Designing a minibinder against an ABM domain-containing protein

The binder covered a surface made mostly of loops on its target, an ABM domain-containing protein from Actinomycetota. There, histidine, proline, phenylalanine and leucine side chains lay among charged residues.

Target sequence: MADLNYIDWHIHPFRAERWLEIWRPALDRALAYNARSCYLTRDIDDPLHFRQVTVWDDHTDFERYWYSDEIAALREAAINYFNKPLLPSWHTVAVDAAPVETP

Starting minibinder, 90 residues: SPEQDAQDVVSFEYVVRRIQQFIDEVHDPRLRGQVTVDDAYTVLIRAAFVAAYVREKGDRGPVSAALRDRFLRLNAELLRVAAAFIRANQ

Here is the predicted structure of the unmutated complex.
């Protein structure tokens, strides 16, 4: 069963579009490190808050991704755009409510 | 660019709304207990970015004079309210 990794980004005002330009390549690259999928979501109630969700079969693949030279360089390029530390967290699927089959 | 202008307005309006909410929360006895010192520093940092934006853009930016004036009044009150709150809750 694949696990979800969450990273919350708290972006400075007026900086979100520029941050996305800088960070977008890092999101694209997660699949090259065997992530099953990558989502970047924007908080409806706080448009300066984004949540990066990546899905992994193996946590060590995320570690290779996150601490790779290319991703570390992109985090450094983004350093002046966010105001809270980046804290990866892991979640497993506790409930997977199946969609209702339609006849 | 029109796209950047639209996003600048989104950032500006959001921060103004959060300043008003912070002030209202601190003044409401039912909500004050949920407000943290981290909340105060967060809104102060965001307001400082908006103040810098106002200084840089003046009348030339995409933000209306009315919204800019509202920010300036709220920011003056924010500085007083946040300072008192941080002092009381450190």
């Amino acid at each position: 069963m694949a696990d979800l990794n969450y990273i919350d980004w708290h972006i400075h005002p007026f900086r979100a579009e520029r941050w996305l330009e800088i960070w977008r390549p890092a999101l694209d690259r997660a699949l090259a490190y065997n992530a099953r999928s990558c989502y970047l979501t924007r908080d409806i109630d706080d448009p300066l808050h984004f949540r990066q969700v990546t899905v992994w079969d193996d946590h060590t693949d995320f570690e290779r991704y996150w601490y790779s030279d290319e991703i570390a360089a992109l985090r450094e390029a983004a350093i002046n755009y966010f105001n809270k530390p980046l804290l990866p967290s892991w979640h497993t699927v506790a409930v997977d409510a199946a969609p209702v089959e339609t006849p | 660019s029109p796209e950047q202008d639209a996003q600048d307005v989104v950032s500006f309006e959001y921060v103004v709304r959060r300043i008003q909410q912070f002030i209202d929360e601190v003044h409401d006895p039912r909500l004050r207990g949920q407000v943290t010192v981290d909340d105060a520093y967060t809104v102060l940092i965001r307001a400082a970015f908006v103040a810098a934006y106002v200084r840089e853009k003046g009348d030339r930016g995409p933000v209306s004079a009315a919204l800019r004036d509202r920010f300036l009044r709220l920011n003056a009150e924010l500085l007083r309210v946040a300072a008192a709150f941080i002092r009381a809750n450190q």

At the outset, binder helices 1 and 2 met around the target loop carrying H12, P13 and F14. Helix 1 contributed D8, S11, F12 and V15 there, and helix 2 contributed R46, F49, V50 and Y53. Binder V10 and Y14 lay against a neighboring target loop, which held D46, P47 and L48.

All structures and outcomes here were computed, and none was confirmed by experiment. Each variant was made from, and compared with, the current lead, meaning the best design up to that point.

1. F49T, in binder helix 2, was predicted to impair binding. The phenylalanine had rested on target H12 and P13, and with threonine the binder could not be placed reliably. A short, polar side chain probably could not cover those target rings. The starting design remained the current lead.

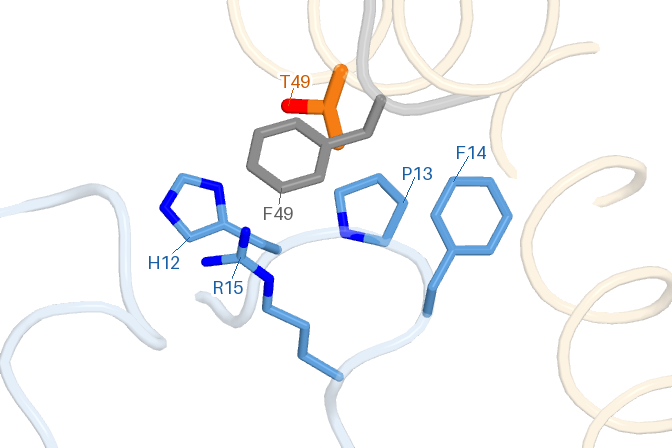
F49T, with the old side chain in gray, the new one in orange, and target H12, P13, F14 and R15 in blue. Each close-up shows one of several predicted models, with close polar atoms joined by dashes; the text follows the consensus of the predictions, so the two can differ.

2. F49L+V50I was predicted to diminish binding. Binder F49 had touched target H12 and P13, while V50 had touched target F14. Both swaps preserved hydrophobic character, yet the binding geometry became uncertain. This suggested that shape mattered too, although neither swap could be blamed separately.

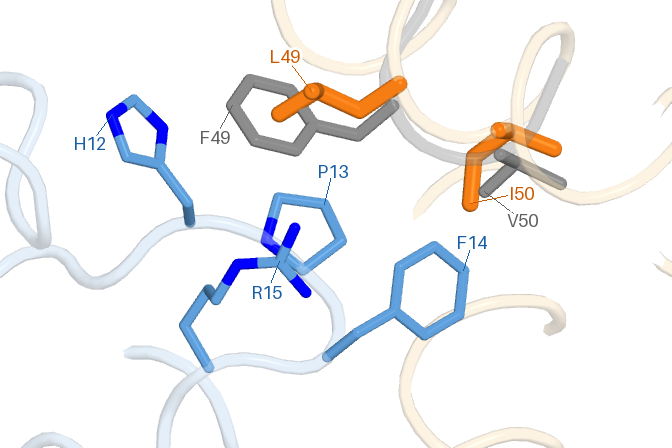
F49L+V50I near target H12, P13, F14 and R15.

3. S11K, in helix 1, was predicted to be deleterious. Serine had fitted against target P13 and F14 and hydrogen-bonded to the F14 backbone. Lysine yielded no dependable complex, perhaps because it brought a long, positively charged side chain close to target R42.

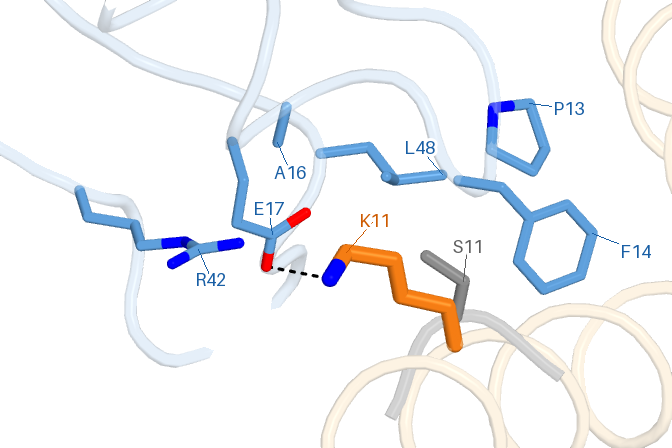
S11K among target P13, F14, E17, R42 and L48.

4. I45N+R46L, in helix 2, was predicted to improve binding and became the current lead. Binder R46 had packed against target P13 and L48 and formed a salt bridge with target D46, whereas leucine kept only the P13 contact. Binder I45 had grazed target N83, and asparagine grazed H12 as well. Elsewhere, binder Q7 gained a hydrogen bond to target R42, and binder D38 lost its salt bridge to target K84. These mixed changes did not readily explain the gain, and neither swap could take sole credit.

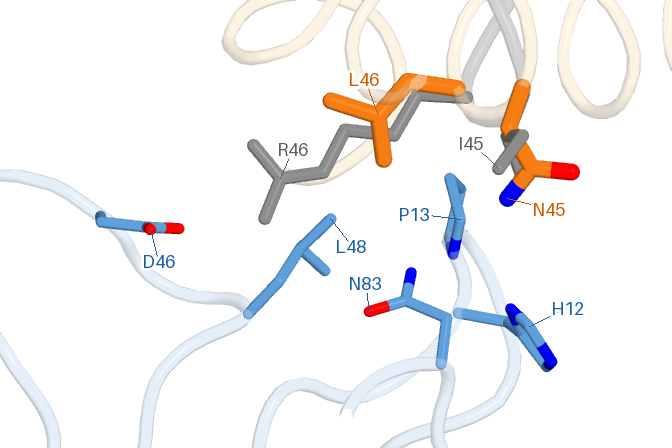
I45N+R46L with target H12, P13, D46, L48 and N83.

5. Y14L+Y53M was predicted to impair binding severely. In helix 1, Y14 had hydrogen-bonded to target D46 and lain across D46, P47 and L48. In helix 2, Y53 had leaned on target F14. With both tyrosines replaced, no reliable arrangement emerged. Losing the rings, the hydrogen bond or both could have been responsible.

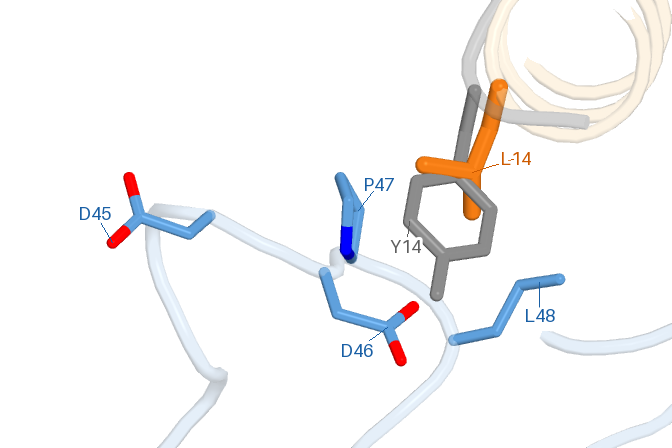
Y14L beside target D45, D46, P47 and L48.

6. With F49A, binding was predicted to diminish. Alanine left just a methyl group where the ring had met target H12 and P13, and the binder's placement became uncertain. As with threonine, the likely cost was lost packing surface.

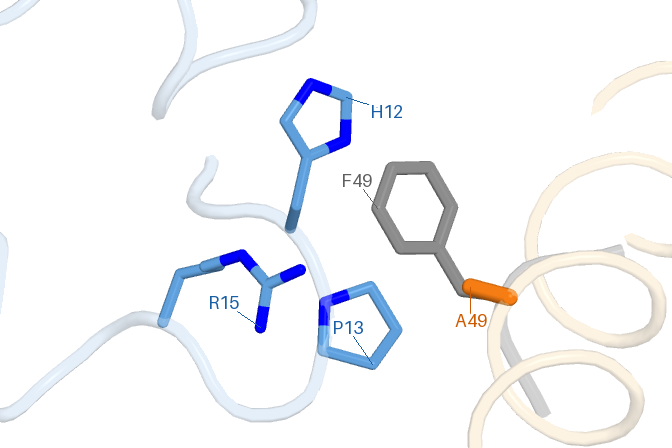
F49A opposite target H12, P13 and R15.

7. N45K+F49S was predicted to be strongly deleterious. Binder N45 had only brushed target H12 and N83, while F49 had packed against H12 and P13. The variant gave no trustworthy geometry from which to read new contacts. Removing the ring was a plausible cause, given the earlier swaps at position 49, but the lysine may have added to the damage.

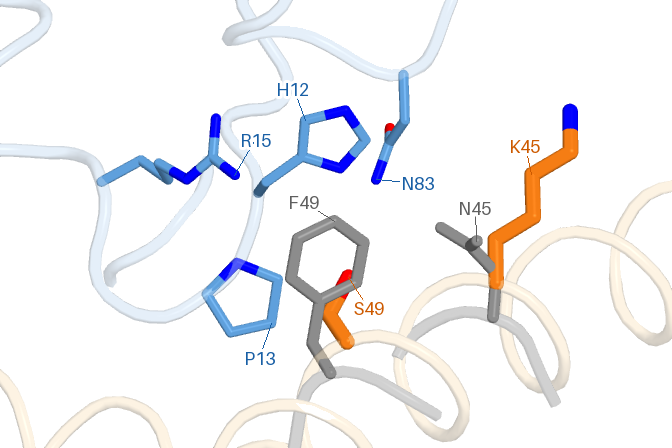
N45K+F49S near target H12, P13, R15 and N83.

8. S11E was predicted to boost binding greatly and was carried forward. Glutamate preserved serine's hydrogen bond to the target F14 backbone and its packing on that residue, exchanged contact with P13 for P47 and L48, and formed a salt bridge with target R42. Its length and negative charge apparently let it reach both the backbone and the arginine. The gain came even though binder Q7 lost its hydrogen bond to target R42 and binder V15 lost contact with target P13.

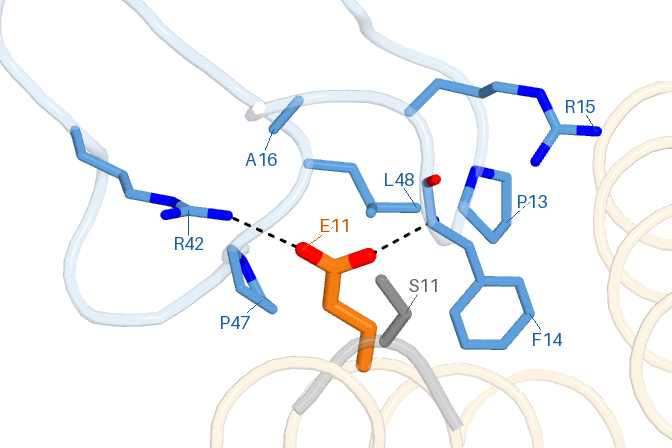
S11E among target P13, F14, R42, P47 and L48.

9. T42F, in helix 2, was predicted to be beneficial, and this variant became the current lead. Threonine had made no consistent contact, but phenylalanine reached target N83 and K84. Binder N45 also gained a hydrogen bond to target H12, and binder L46 now packed against target L48. The larger side chain seemed to extend the interface and help seat the helix.

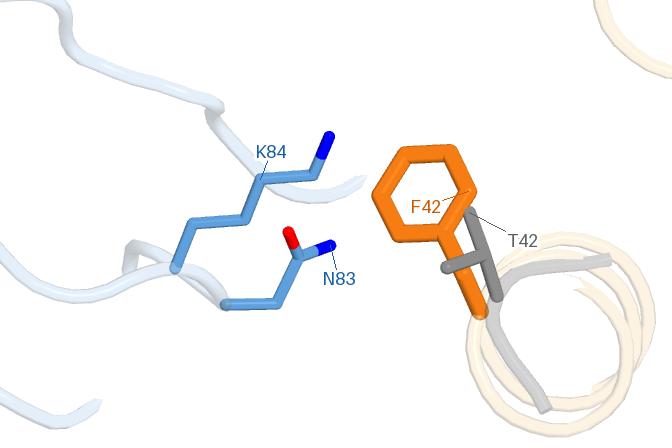
T42F beside target N83 and K84.

10. Q7E+F49H was predicted to impair binding. In helix 1, Q7 had skimmed target R42 and P47, and glutamate made a salt bridge with that arginine. Histidine at binder position 49 still packed against target H12 and P13 and added a hydrogen bond to H12, but lacked phenylalanine's contact with target R15. Binder L46 also lost touch with target L48. The new polar contacts apparently did not repay the lost packing, though the swaps were not tested apart.

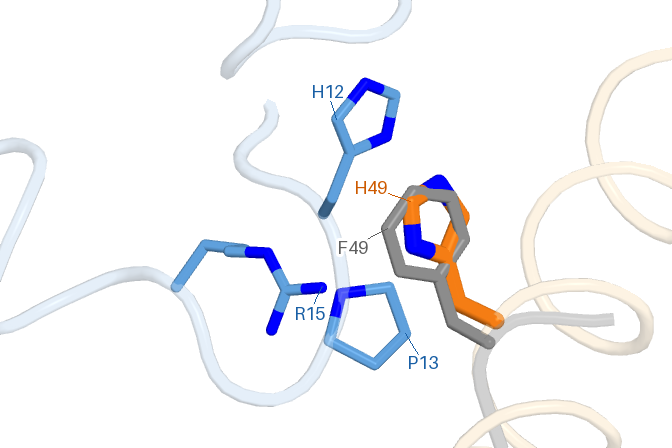
F49H with target H12, P13 and R15.

11. Y14H was predicted to be neutral, so the current lead kept tyrosine. Histidine reproduced both the hydrogen bond to target D46 and the packing along D46, P47 and L48. Either ring seemed adequate, plausibly because each combined a flat face with a hydrogen-bond donor.

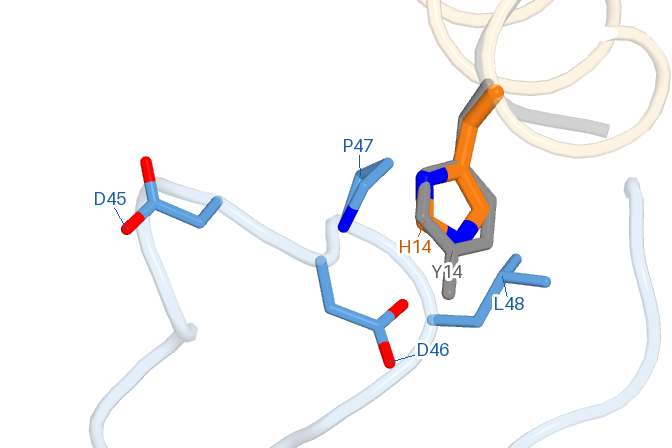
Y14H alongside target D45, D46, P47 and L48.

12. F42T+Y53I was predicted to diminish binding sharply. Threonine merely grazed target K84, where phenylalanine had covered N83 and K84. Isoleucine still touched target F14, as tyrosine had, but binder F12 no longer did. Binder L46 lost target L48, while binder Q7 gained packing against target R42. Undoing the swap from variant 9 probably explained some of the decline, with isoleucine's share unresolved.

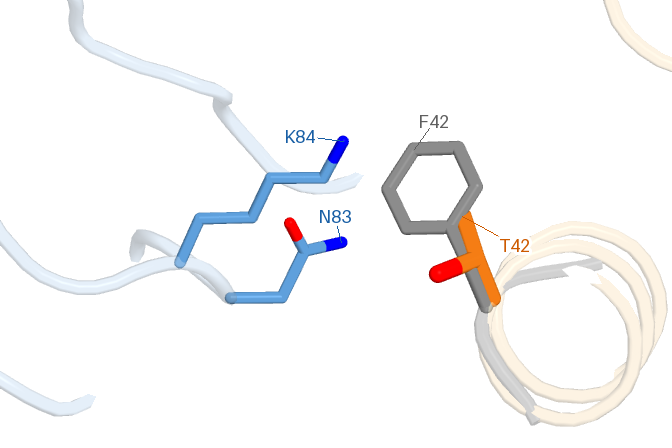
F42T next to target N83 and K84.

13. R30E, in a binder loop, was predicted to leave binding essentially unchanged and was not kept. Neither arginine nor glutamate made a lasting contact with the target, which probably explained why reversing the charge mattered so little.

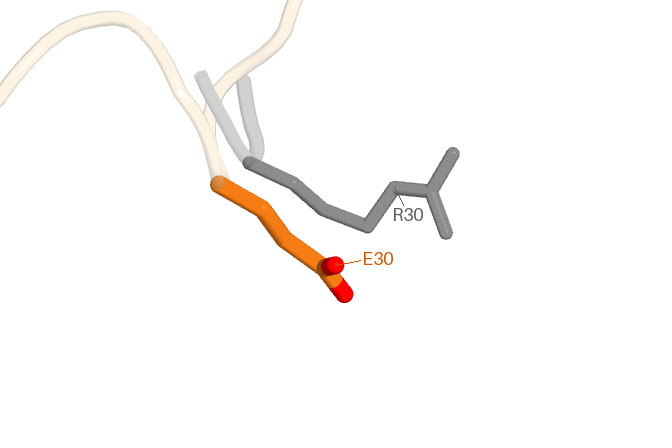
R30E, with no target residue close enough to be drawn.

14. For V10R, in helix 1, the predicted effect was neutral. Valine had packed against target P47, whereas arginine only brushed it. That packing appeared to contribute little, and valine stayed in the current lead.

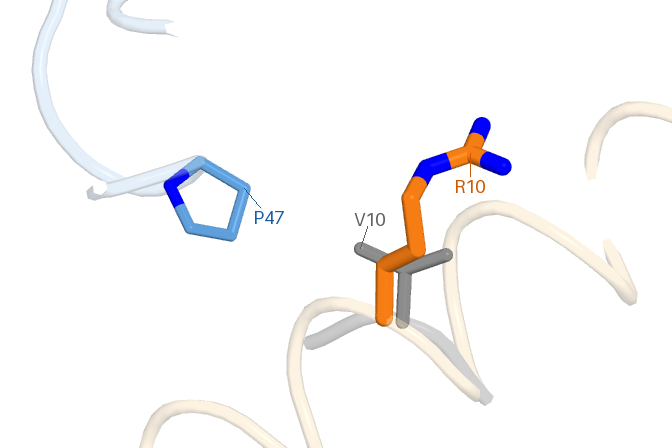
V10R near target P47.

15. Y53L was predicted to be deleterious. Leucine maintained tyrosine's contact with target F14, but binder F12 lost its own, as it had in the variant containing Y53I. The broad tyrosine ring may have helped hold the target phenylalanine where both binder helices could pack around it.

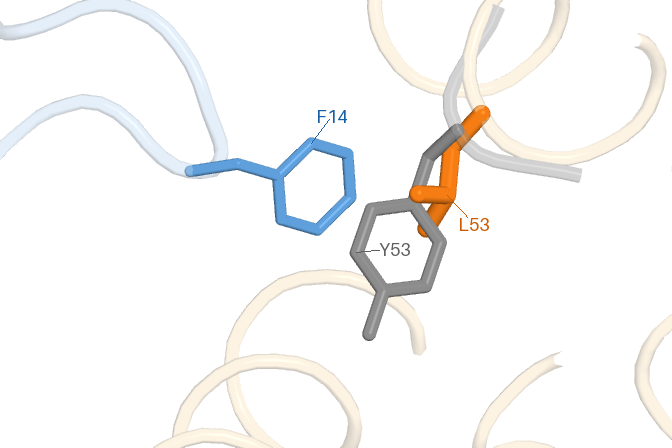
Y53L beside target F14.

16. E11F was predicted to impair binding greatly. Glutamate had linked the target F14 backbone to target R42 while packing against F14, P47 and L48. With phenylalanine, the binder had no well-defined position. A bulky nonpolar ring could supply neither the hydrogen bond nor the salt bridge, and it may also have crowded the site.

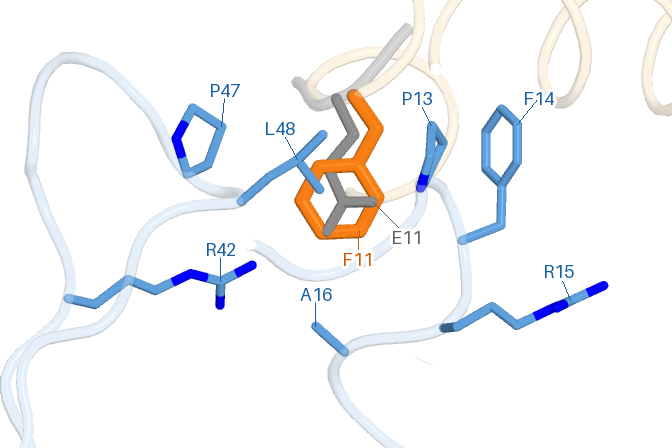
E11F among target P13, F14, R42, P47 and L48.

17. V10I was predicted to make no appreciable difference to binding and was set aside. Isoleucine rested on target P47 just as valine had, so the extra carbon seemed to offer nothing useful.

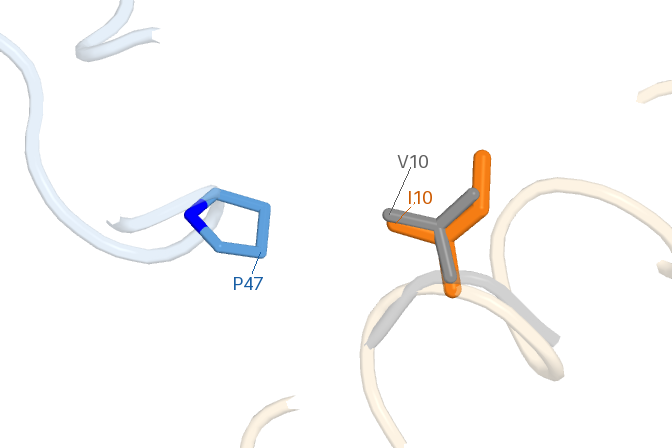
V10I next to target P47.

18. V10W was predicted to be neutral and was not adopted. Tryptophan extended valine's contact with target P47 to R42 and I44, and binder Q7 regained its hydrogen bond to target R42. The added contacts did not explain the flat outcome, a reminder that touching more of the target need not improve a design.

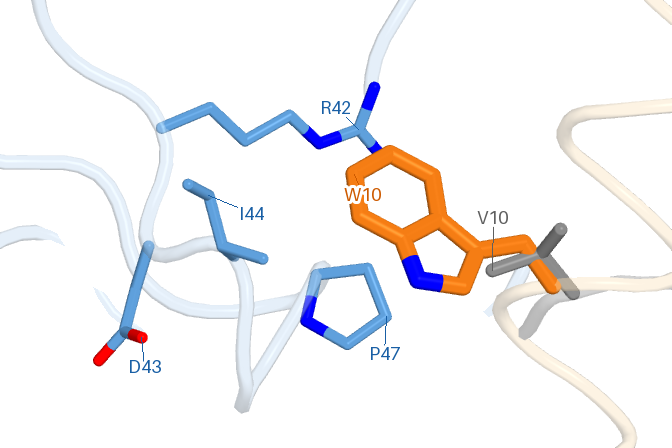
V10W with target R42, D43, I44 and P47.

19. E11R+F42L was predicted to be highly deleterious. It removed the glutamate that had bonded to target R42 and the F14 backbone, along with the ring that had covered target N83 and K84, and no credible bound arrangement remained. Repulsion between binder R11 and target R42 would fit the S11K result, but F42L could also have contributed.

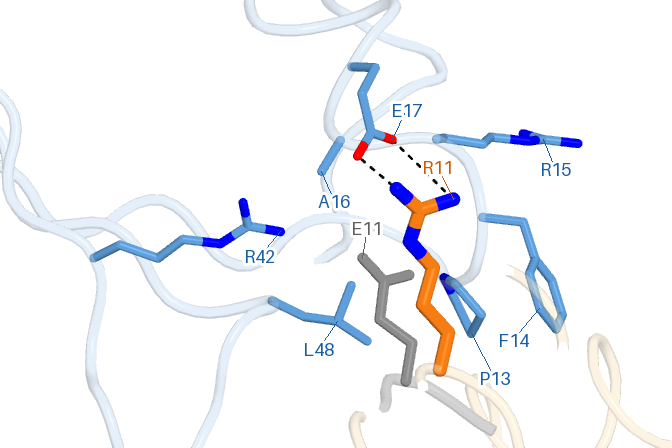
E11R among target P13, F14, E17, R42 and L48.

The best design overall was variant 9, which carried S11E+T42F+I45N+R46L. It was predicted to bind far better than the starting design, and its interface was modelled with confidence.

Final sequence: SPEQDAQDVVEFEYVVRRIQQFIDEVHDPRLRGQVTVDDAYFVLNLAAFVAAYVREKGDRGPVSAALRDRFLRLNAELLRVAAAFIRANQ

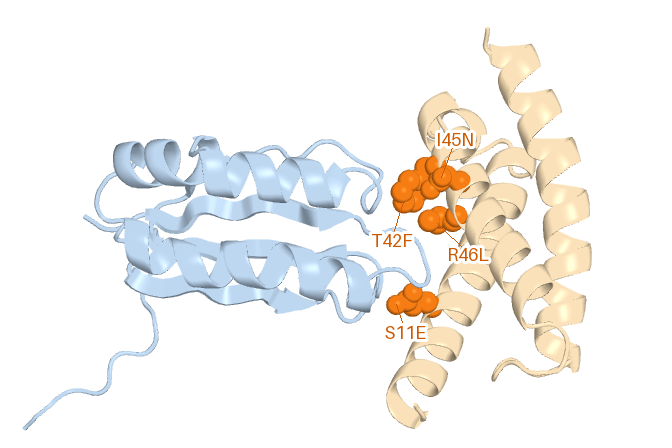
The whole final complex, with the target in pale blue, the binder in pale orange and the side chains that differ from the start as orange spheres.

On binder helix 1, the predictions favored glutamate at position 11, able to hydrogen-bond to the target F14 backbone and pair with target R42. Binder position 14 accepted tyrosine or histidine, both rings that could bond to target D46 while lying against P47 and L48. Binder position 10 and loop position 30 tolerated every swap tried.

On helix 2, they favored phenylalanine at 49 over target H12, P13 and R15, tyrosine at 53 against target F14, and phenylalanine at 42 against target N83 and K84. Binder N45 and L46 were favored as a pair. The choices to avoid, by these predictions, were a positive charge or a bulky nonpolar ring at binder position 11, smaller or more polar side chains at 49, and an aliphatic replacement at 53. Overall, the modelled interface rewarded aromatic packing over the target's loops together with a well-placed acidic side chain.